Side-chain replacements in a minibinder against a Streptomyces LuxR-type protein

The target was an HTH luxR-type domain-containing protein from Streptomyces, possibly one domain of the full protein. Its site consisted of helical surfaces rich in leucine and valine, bordered by loops and several polar side chains.

Target sequence: MISIAVVAGDPVTGEGAVWCLRRYPGLNVLPQEEHRHADVVLMITAEVTEETMLLMESVSARSTRPAMGIVLVTGHIGEAHLLRAVHHGLRGVMWRQDSTYDRIVEAVRGVAEGGAALPPPVQGTLVDHLLAVQRDVLAPLGLTTSGLEAREVDVLRLLAEGLDTTEIARKLNYSERTIKNILSVMMNRLGLRNRTHAVAYALRSGTL

The starting binder had 77 residues: SMSPKEQKKYLREFIKEVDMIARLLLHKALKDPKRAKREAKAFKKALEEIESSKLSFKEKLLKVLQNFQKVLEIINS

Predicted complex (target, then binder):
Amino acid sequence: MISIAVVAGDPVTGEGAVWCLRRYPGLNVLPQEEHRHADVVLMITAEVTEETMLLMESVSARSTRPAMGIVLVTGHIGEAHLLRAVHHGLRGVMWRQDSTYDRIVEAVRGVAEGGAALPPPVQGTLVDHLLAVQRDVLAPLGLTTSGLEAREVDVLRLLAEGLDTTEIARKLNYSERTIKNILSVMMNRLGLRNRTHAVAYALRSGTL
Amino acid sequence: SMSPKEQKKYLREFIKEVDMIARLLLHKALKDPKRAKREAKAFKKALEEIESSKLSFKEKLLKVLQNFQKVLEIINS
Repeated sequence: MISIAVVAGDPVTGEGAVWCLRRYPGLNVLPQEEHRHADVVLMITAEVTEETMLLMESVSARSTRPAMGIVLVTGHIGEAHLLRAVHHGLRGVMWRQDSTYDRIVEAVRGVAEGGAALPPPVQGTLVDHLLAVQRDVLAPLGLTTSGLEAREVDVLRLLAEGLDTTEIARKLNYSERTIKNILSVMMNRLGLRNRTHAVAYALRSGTL
Repeated sequence: SMSPKEQKKYLREFIKEVDMIARLLLHKALKDPKRAKREAKAFKKALEEIESSKLSFKEKLLKVLQNFQKVLEIINS
């Protein structure tokens, strides 16, 4: 039995949704005064606005269910609103043009089990957001997702070409001690056992 | 530049966000709900270990992204 709260932008939409959902087995559509006890909140709005975000925040804050999930049916959602919604318990997005009640109930049941319902554009937005940290934080510091710094890559490339530390030192205008220190610090930082392992790591990560 | 306190807060919030998004992605992508739960739990555990480690702020961010890349490999396989 899955407890559902219906939250809609207008009363006609809300009443229609309740009517339709009550026809499905295993769903308990809660009266408004019990919405804080819902396993899933089905939110239906034509447009996602600041009011929508404040409502999601309120729903999340009042919920008695730690695993409560929100399924949003809407025409569009922008990145900033999407990220805020995820923080307030958004687990599913359904487009109004694709939404039959069979599909809505499938999404609700999936979310009640801990799953997610994400259209490809929504998934792409979330992935791109997380990967932006690479561009905005790590890359300006000279780091890649492999964890190798620019001069560490230079040393590892030359090791992979068969040069020894003396030859690398000469080519890069460092002392041999400096080359050995670069390798030692890098291997300790990344948990690499030896230079062969370090070269393999760099090759596998695509850094070389 | 961020103070150590600001760095700790940023990292905690970033890890929470990565964990939430990775869980969503795994459950969307994997047909077997039991596998999705195992992968999400393993990922969450990896993030907790990174957060509690003695690594620097930058090293922790990097490790979080490295682990997220593994999730993307699962999703795109």

All structures were computed, and every statement about binding came from a predicted interface score, not a measurement. At the start, the binder's helix 1 lay against target residues including Val86, Leu118 and Leu130, while helix 3 reached from target Val127 to the loop around Thr145. Each round altered the baseline, meaning the best binder so far.

Round 1 changed isoleucine 21 to valine and leucine 61 to isoleucine, and was far inferior by the score. The shorter Val21 kept target Leu130 but lost Leu126, while position 61 moved from target Leu138 to Val137. The binder shifted, and its Leu24 left target Val86 and Arg91. Neither replacement could be blamed separately.

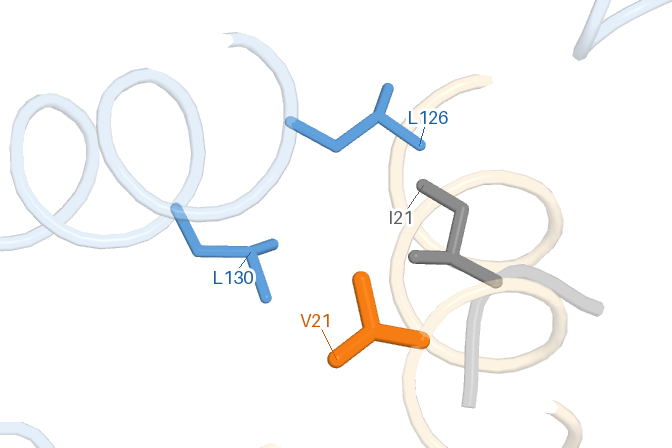
Isoleucine 21 to valine beside target Leu126 and Leu130, with the old side chain gray, the new one orange and target residues blue. The close-ups each come from a single predicted structure, whose polar contacts are dashed; some don't hold up in repeat predictions, and the text doesn't count them.

In round 2, leucine 25 to glutamine with phenylalanine 68 to leucine scored as inferior. Phe68 had covered target Val127, Leu130 and Leu131, whereas leucine only grazed Leu130. Gln25 hardly reached target Gln123, where leucine had packed, and the binder moved. Lost nonpolar packing at either position was a plausible cause.

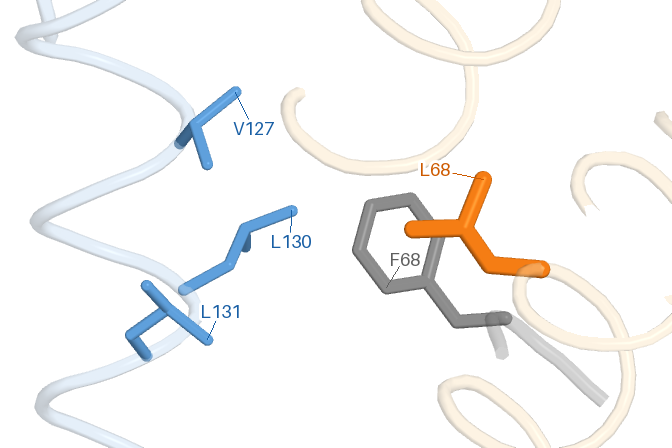
Phenylalanine 68 to leucine, with target Val127, Leu130 and Leu131.

Round 3 combined methionine 20 to tryptophan with leucine 62 to tryptophan, a far inferior pair by the score. Met20 had rested on target Val86 and His87, and Leu62 on target Leu138, Thr145 and Gly147. The variant could not be placed reliably, so crowding by the large rings remained a guess.

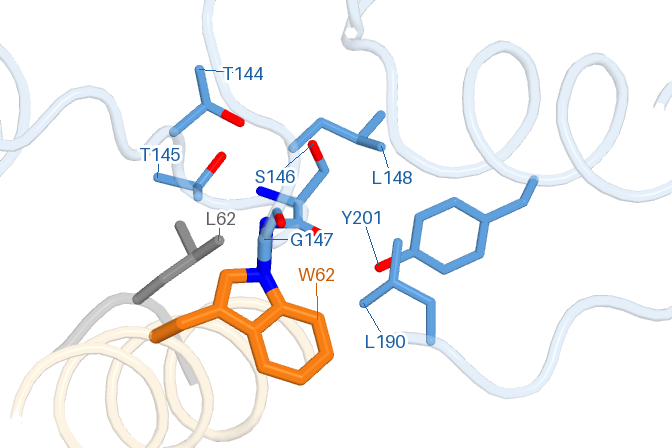
Leucine 62 to tryptophan, with target residues including Thr144, Thr145, Ser146 and Gly147.

Isoleucine 21 to proline and leucine 62 to aspartate made round 4 inferior to the baseline. In a shifted complex, Pro21 met target Val86 and Leu130, while Asp62 gave up leucine's packing and merely brushed target Arg189. Proline tends to disrupt helices and aspartate is costly to bury, so either could have contributed.

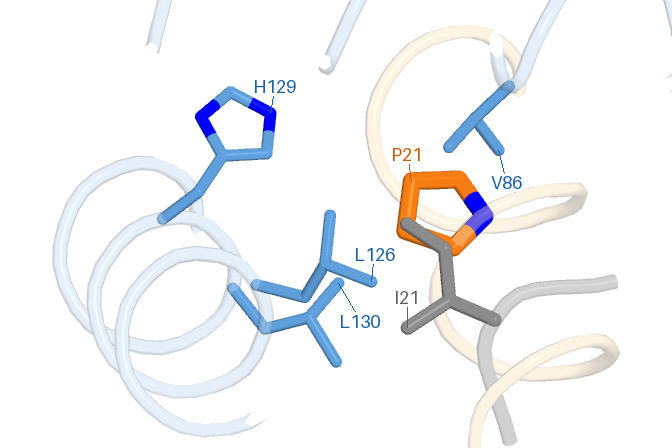
Isoleucine 21 to proline, with target Val86, Leu126, His129 and Leu130.

Round 5 changed arginine 23 to aspartate and was far superior by the score. Arg23, on helix 1, had made no lasting contact, but Asp23 formed a salt bridge with target Arg91. The replacement probably removed repulsion between two positive charges while giving the target arginine a partner. This design became the baseline.

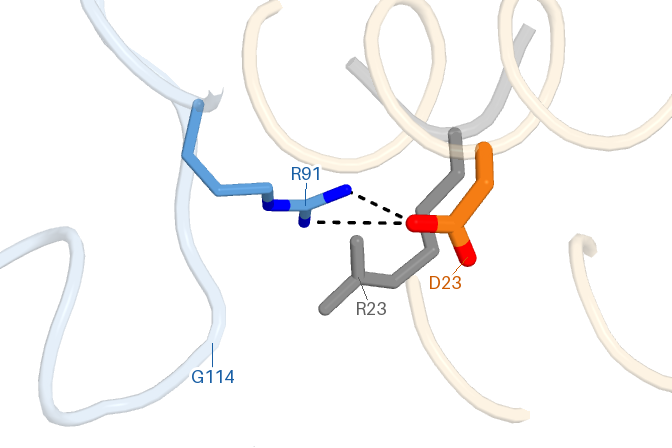
Arginine 23 to aspartate, with target Arg91 and Gly114.

Methionine 20 to lysine, in round 6, proved inferior by the score. Lysine still lay against target Val86 and His87, although binder Glu17 lost its packing on His87 and binder Lys28 left target Ala116. A charged tip probably suited this partly nonpolar patch less well than methionine did.

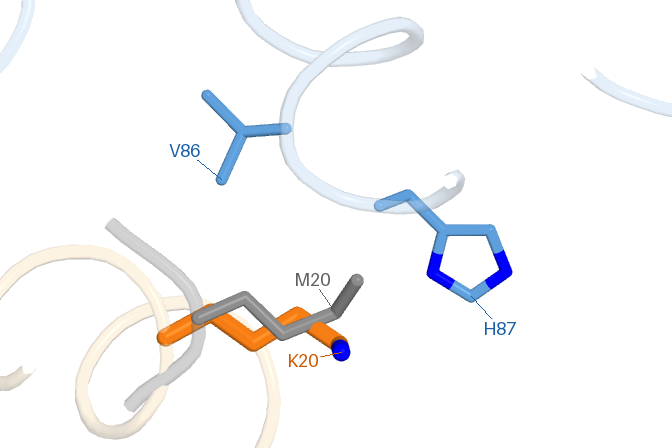
Methionine 20 to lysine, with target Val86 and His87.

Round 7 tried glutamate 17 to histidine, which the score rated far inferior. Glutamate had packed against target His87 and His129 and hydrogen-bonded to the latter; histidine bonded to both. Elsewhere, new hydrogen bonds appeared, but binder Val18 and Phe68 lost target Leu130 and Leu131, respectively. These mixed changes did not clearly explain so large a drop.

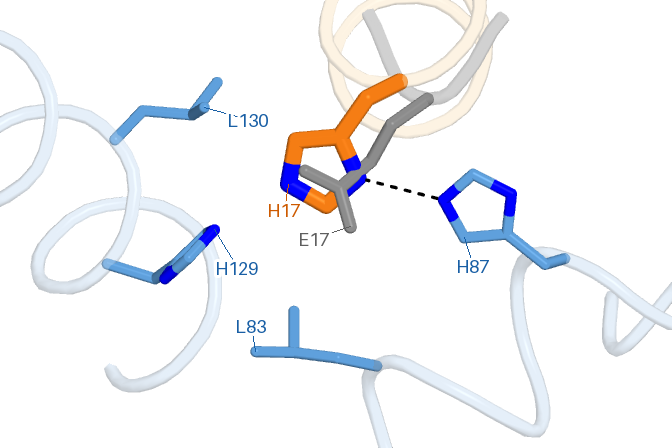
Glutamate 17 to histidine, with target Leu83, His87, His129 and Leu130.

In round 8, lysine 28 to serine was superior by the score. Lysine had touched target Ala116 and Leu118 and hydrogen-bonded to Gln123. Serine bonded instead to the backbone of Leu118, while binder Leu24 gained packing on that residue and binder His27 on Ala116. The small side chain apparently let helix 1 settle against this loop. Ser28 joined Asp23 in the baseline.

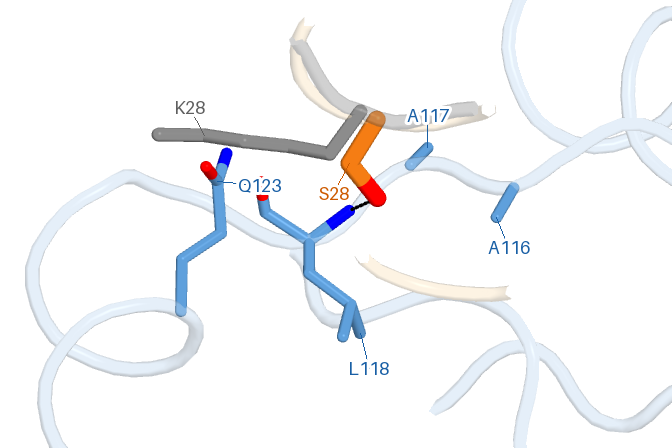
Lysine 28 to serine, with the old binder overlaid on the new pose, beside target Ala116, Ala117, Leu118 and Gln123.

Round 9 paired leucine 24 to glutamate with glutamine 69 to methionine, and the result was inferior. Glu24 kept target Arg91 and Leu118 but lost Val86, and made no salt bridge with the arginine. Position 69 traded a marginal contact with target Gln134 for one with Leu131. Losing the well-packed leucine seemed the likelier cause, though it was not tested alone.

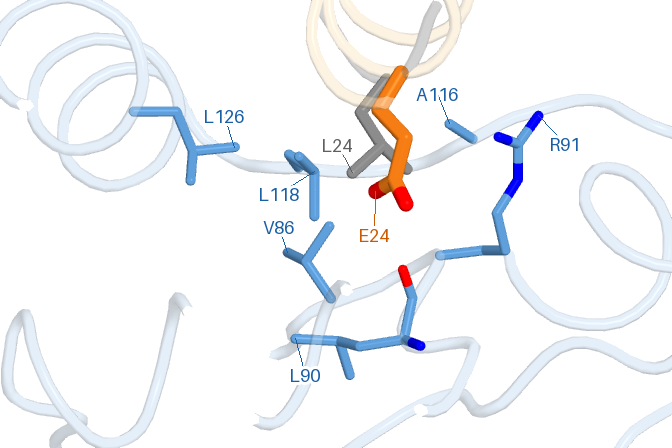
Leucine 24 to glutamate, with target residues including Val86, Arg91 and Leu118.

Glutamate 17 to phenylalanine left the score about level in round 10. The ring spread over target Leu83, His87, His129 and Leu130, but the hydrogen bond to His129 disappeared and binder Phe14 lost target Val133. Gains and losses may have cancelled, and Glu17 stayed.

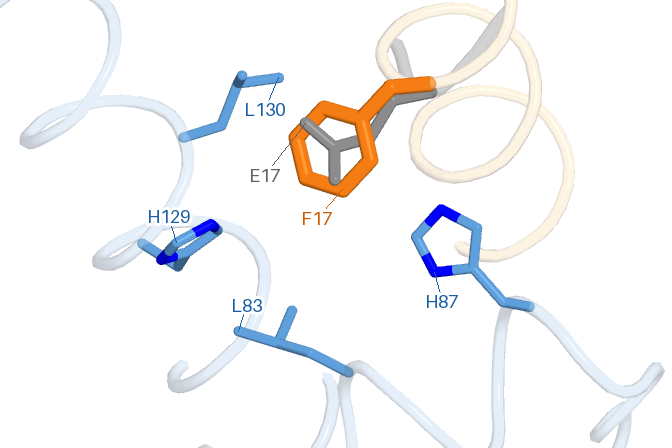
Glutamate 17 to phenylalanine, with target Leu83, His87, His129 and Leu130.

Round 11 changed serine 28 to phenylalanine and lysine 58 to threonine, and was inferior by the score. Phe28 added packing on target Ala116 and Ala117 but gave up the hydrogen bond to Leu118. Thr58 kept target Leu143 while losing both packing and a hydrogen bond at Leu141. Each helix thus lost a bond to the target backbone, a possible reason for the decline.

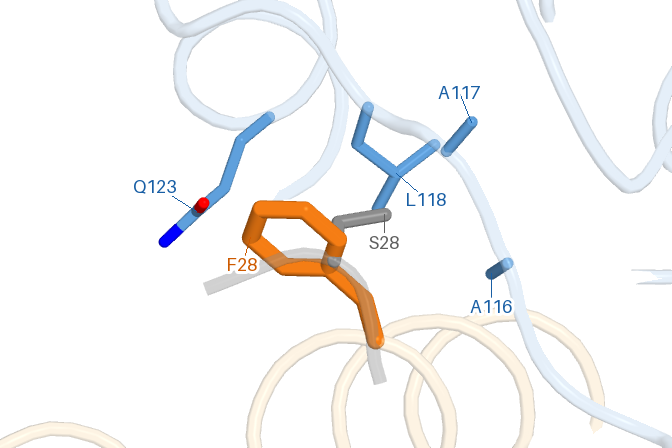
Serine 28 to phenylalanine, with target Ala116, Ala117, Leu118 and Gln123.

With serine 28 to tryptophan, round 12 came out far inferior. The ring touched target Ala116, Leu118 and Gln123 without serine's backbone bond. Binder Leu24 and His27 also lost the contacts they had gained in round 8, suggesting that bulk here held the helix off the loop.

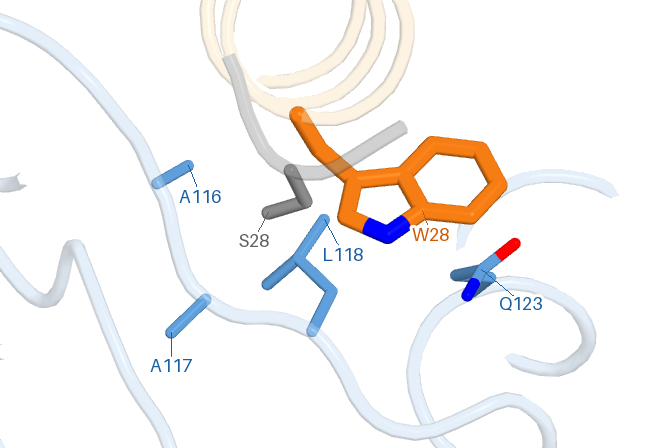
Serine 28 to tryptophan, with target Ala116, Ala117, Leu118 and Gln123.

Round 13, histidine 27 to phenylalanine, was comparable to the baseline by the score. Both rings lay on target Gly115 and Ala116, so histidine's polar atoms seemed to matter little there. The replacement was not kept.

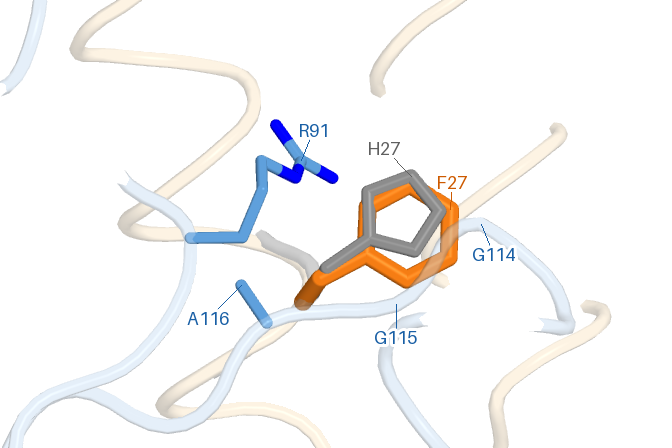
Histidine 27 to phenylalanine, with target Arg91, Gly114, Gly115 and Ala116.

Round 14 made the serine 28 to phenylalanine replacement alone, and it was far inferior by the score. As with tryptophan, the bond to target Leu118 vanished, and binder Leu24 and His27 lost loop contacts. The milder drop in round 11 hinted that Thr58 had softened the penalty, though the contacts did not establish how.

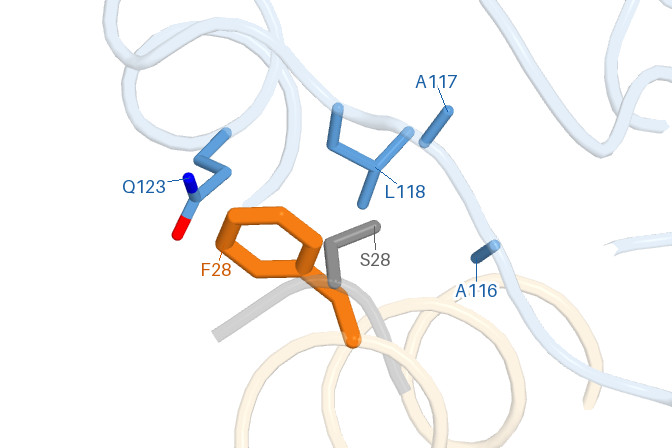
Serine 28 to phenylalanine, beside target Ala116, Ala117, Leu118 and Gln123.

Aspartate 23 to asparagine scored about the same in round 15. A hydrogen bond to target Arg91 took the place of the salt bridge. This suggested that round 5 owed more to removing arginine or supplying a polar partner than to negative charge itself. Asp23 remained.

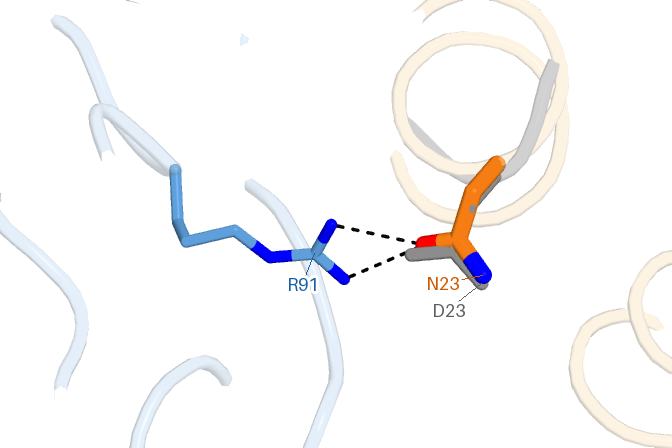
Aspartate 23 to asparagine, with target Arg91.

Round 16 combined phenylalanine 14 to valine with leucine 65 to phenylalanine, and the pair was superior by the score. Phe14 had packed on target Val133, whereas Val14 only skimmed Val137. On helix 3, Phe65 retained leucine's contacts with target Gln134 and Leu138 and added Val133 and Val137. A ring may have covered this patch better from helix 3, but neither replacement was isolated. Both entered the baseline.

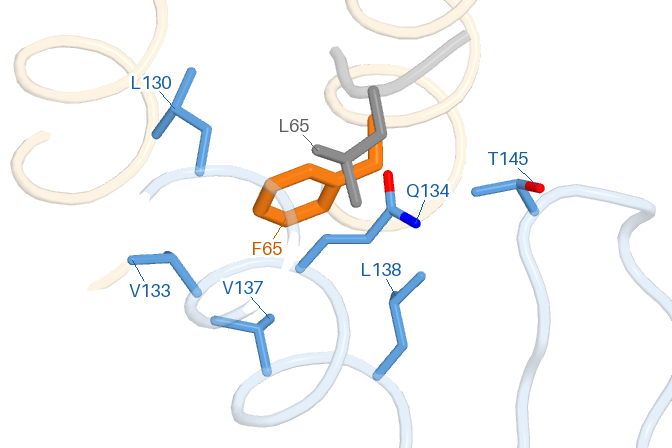
Leucine 65 to phenylalanine, with target residues including Val133, Gln134, Val137 and Leu138.

In round 17, isoleucine 21 to valine with leucine 62 to isoleucine left the score essentially unchanged. Val21 held both target Leu126 and Leu130 this time, and Ile62 added target Leu143 to the existing Thr145 and Gly147 contacts. The drop in round 1 may therefore have reflected Ile61 or the earlier baseline. Neither replacement was carried forward.

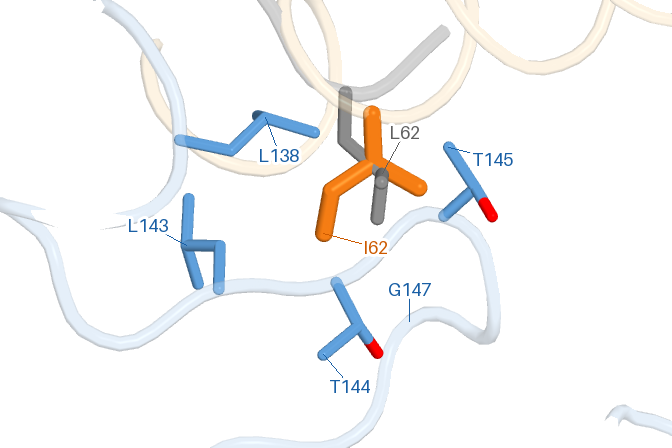
Leucine 62 to isoleucine, with target residues including Leu143, Thr145 and Gly147.

Round 18 changed phenylalanine 65 to serine and glutamine 69 to histidine, giving an inferior score. Ser65 touched target Leu138 and bonded through its own backbone to Gln134, but lost the ring's contacts with Val133 and Val137. His69 kept the hydrogen bond to target Gln134 while losing Thr145. Reduced packing was the likely cost, with each replacement's share unresolved.

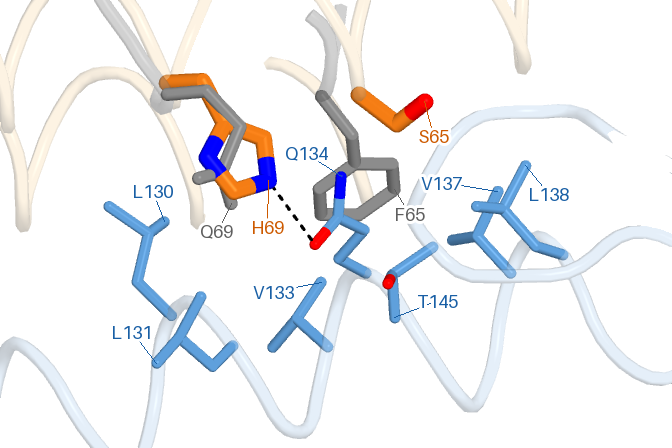
Phenylalanine 65 to serine and glutamine 69 to histidine, with target residues including Val133, Gln134, Val137, Leu138 and Thr145.

The best design came from round 16 and was far superior to the start in predicted binding. It carried Val14, Asp23, Ser28 and Phe65.

Final sequence: SMSPKEQKKYLREVIKEVDMIADLLLHSALKDPKRAKREAKAFKKALEEIESSKLSFKEKLLKVFQNFQKVLEIINS

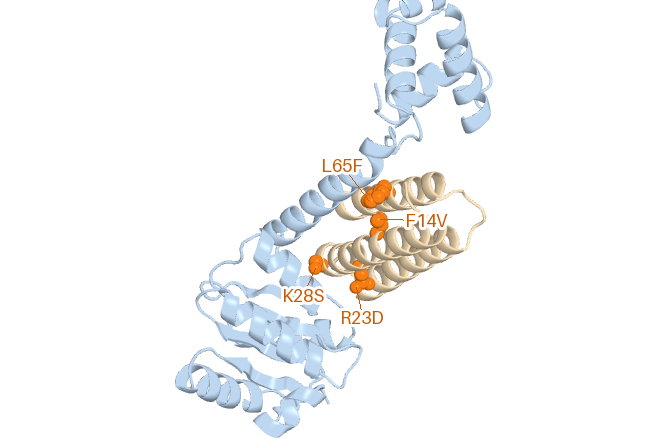
The final complex, with the target pale blue, the binder pale orange and side chains that differ from the start as orange spheres.

Overall, the predictions favored a nonpolar core with short polar residues beside the target's loops. On helix 1, Val18, Met20, Ile21, Leu24 and Leu25 covered the target surface around Val86, Leu126, Val127 and Leu130. Binder position 23 did best with aspartate or asparagine facing target Arg91, and position 28 with a small serine that reached the backbone of target Leu118. On helix 3, the favored arrangement placed leucine or isoleucine at 62 against the target's Thr145 loop, Phe68 on target Leu130, and Phe65, accompanied by Val14, across target Val133 to Leu138. Binder positions 17 and 27 tolerated phenylalanine without benefit.

The predictions disfavored arginine at binder position 23, large rings at 28, lysine at 20 and histidine at 17. Paired replacements also argued, less directly, against proline at 21, acidic residues at 24 or 62, tryptophans at 20 and 62, and smaller side chains at 65 or 68.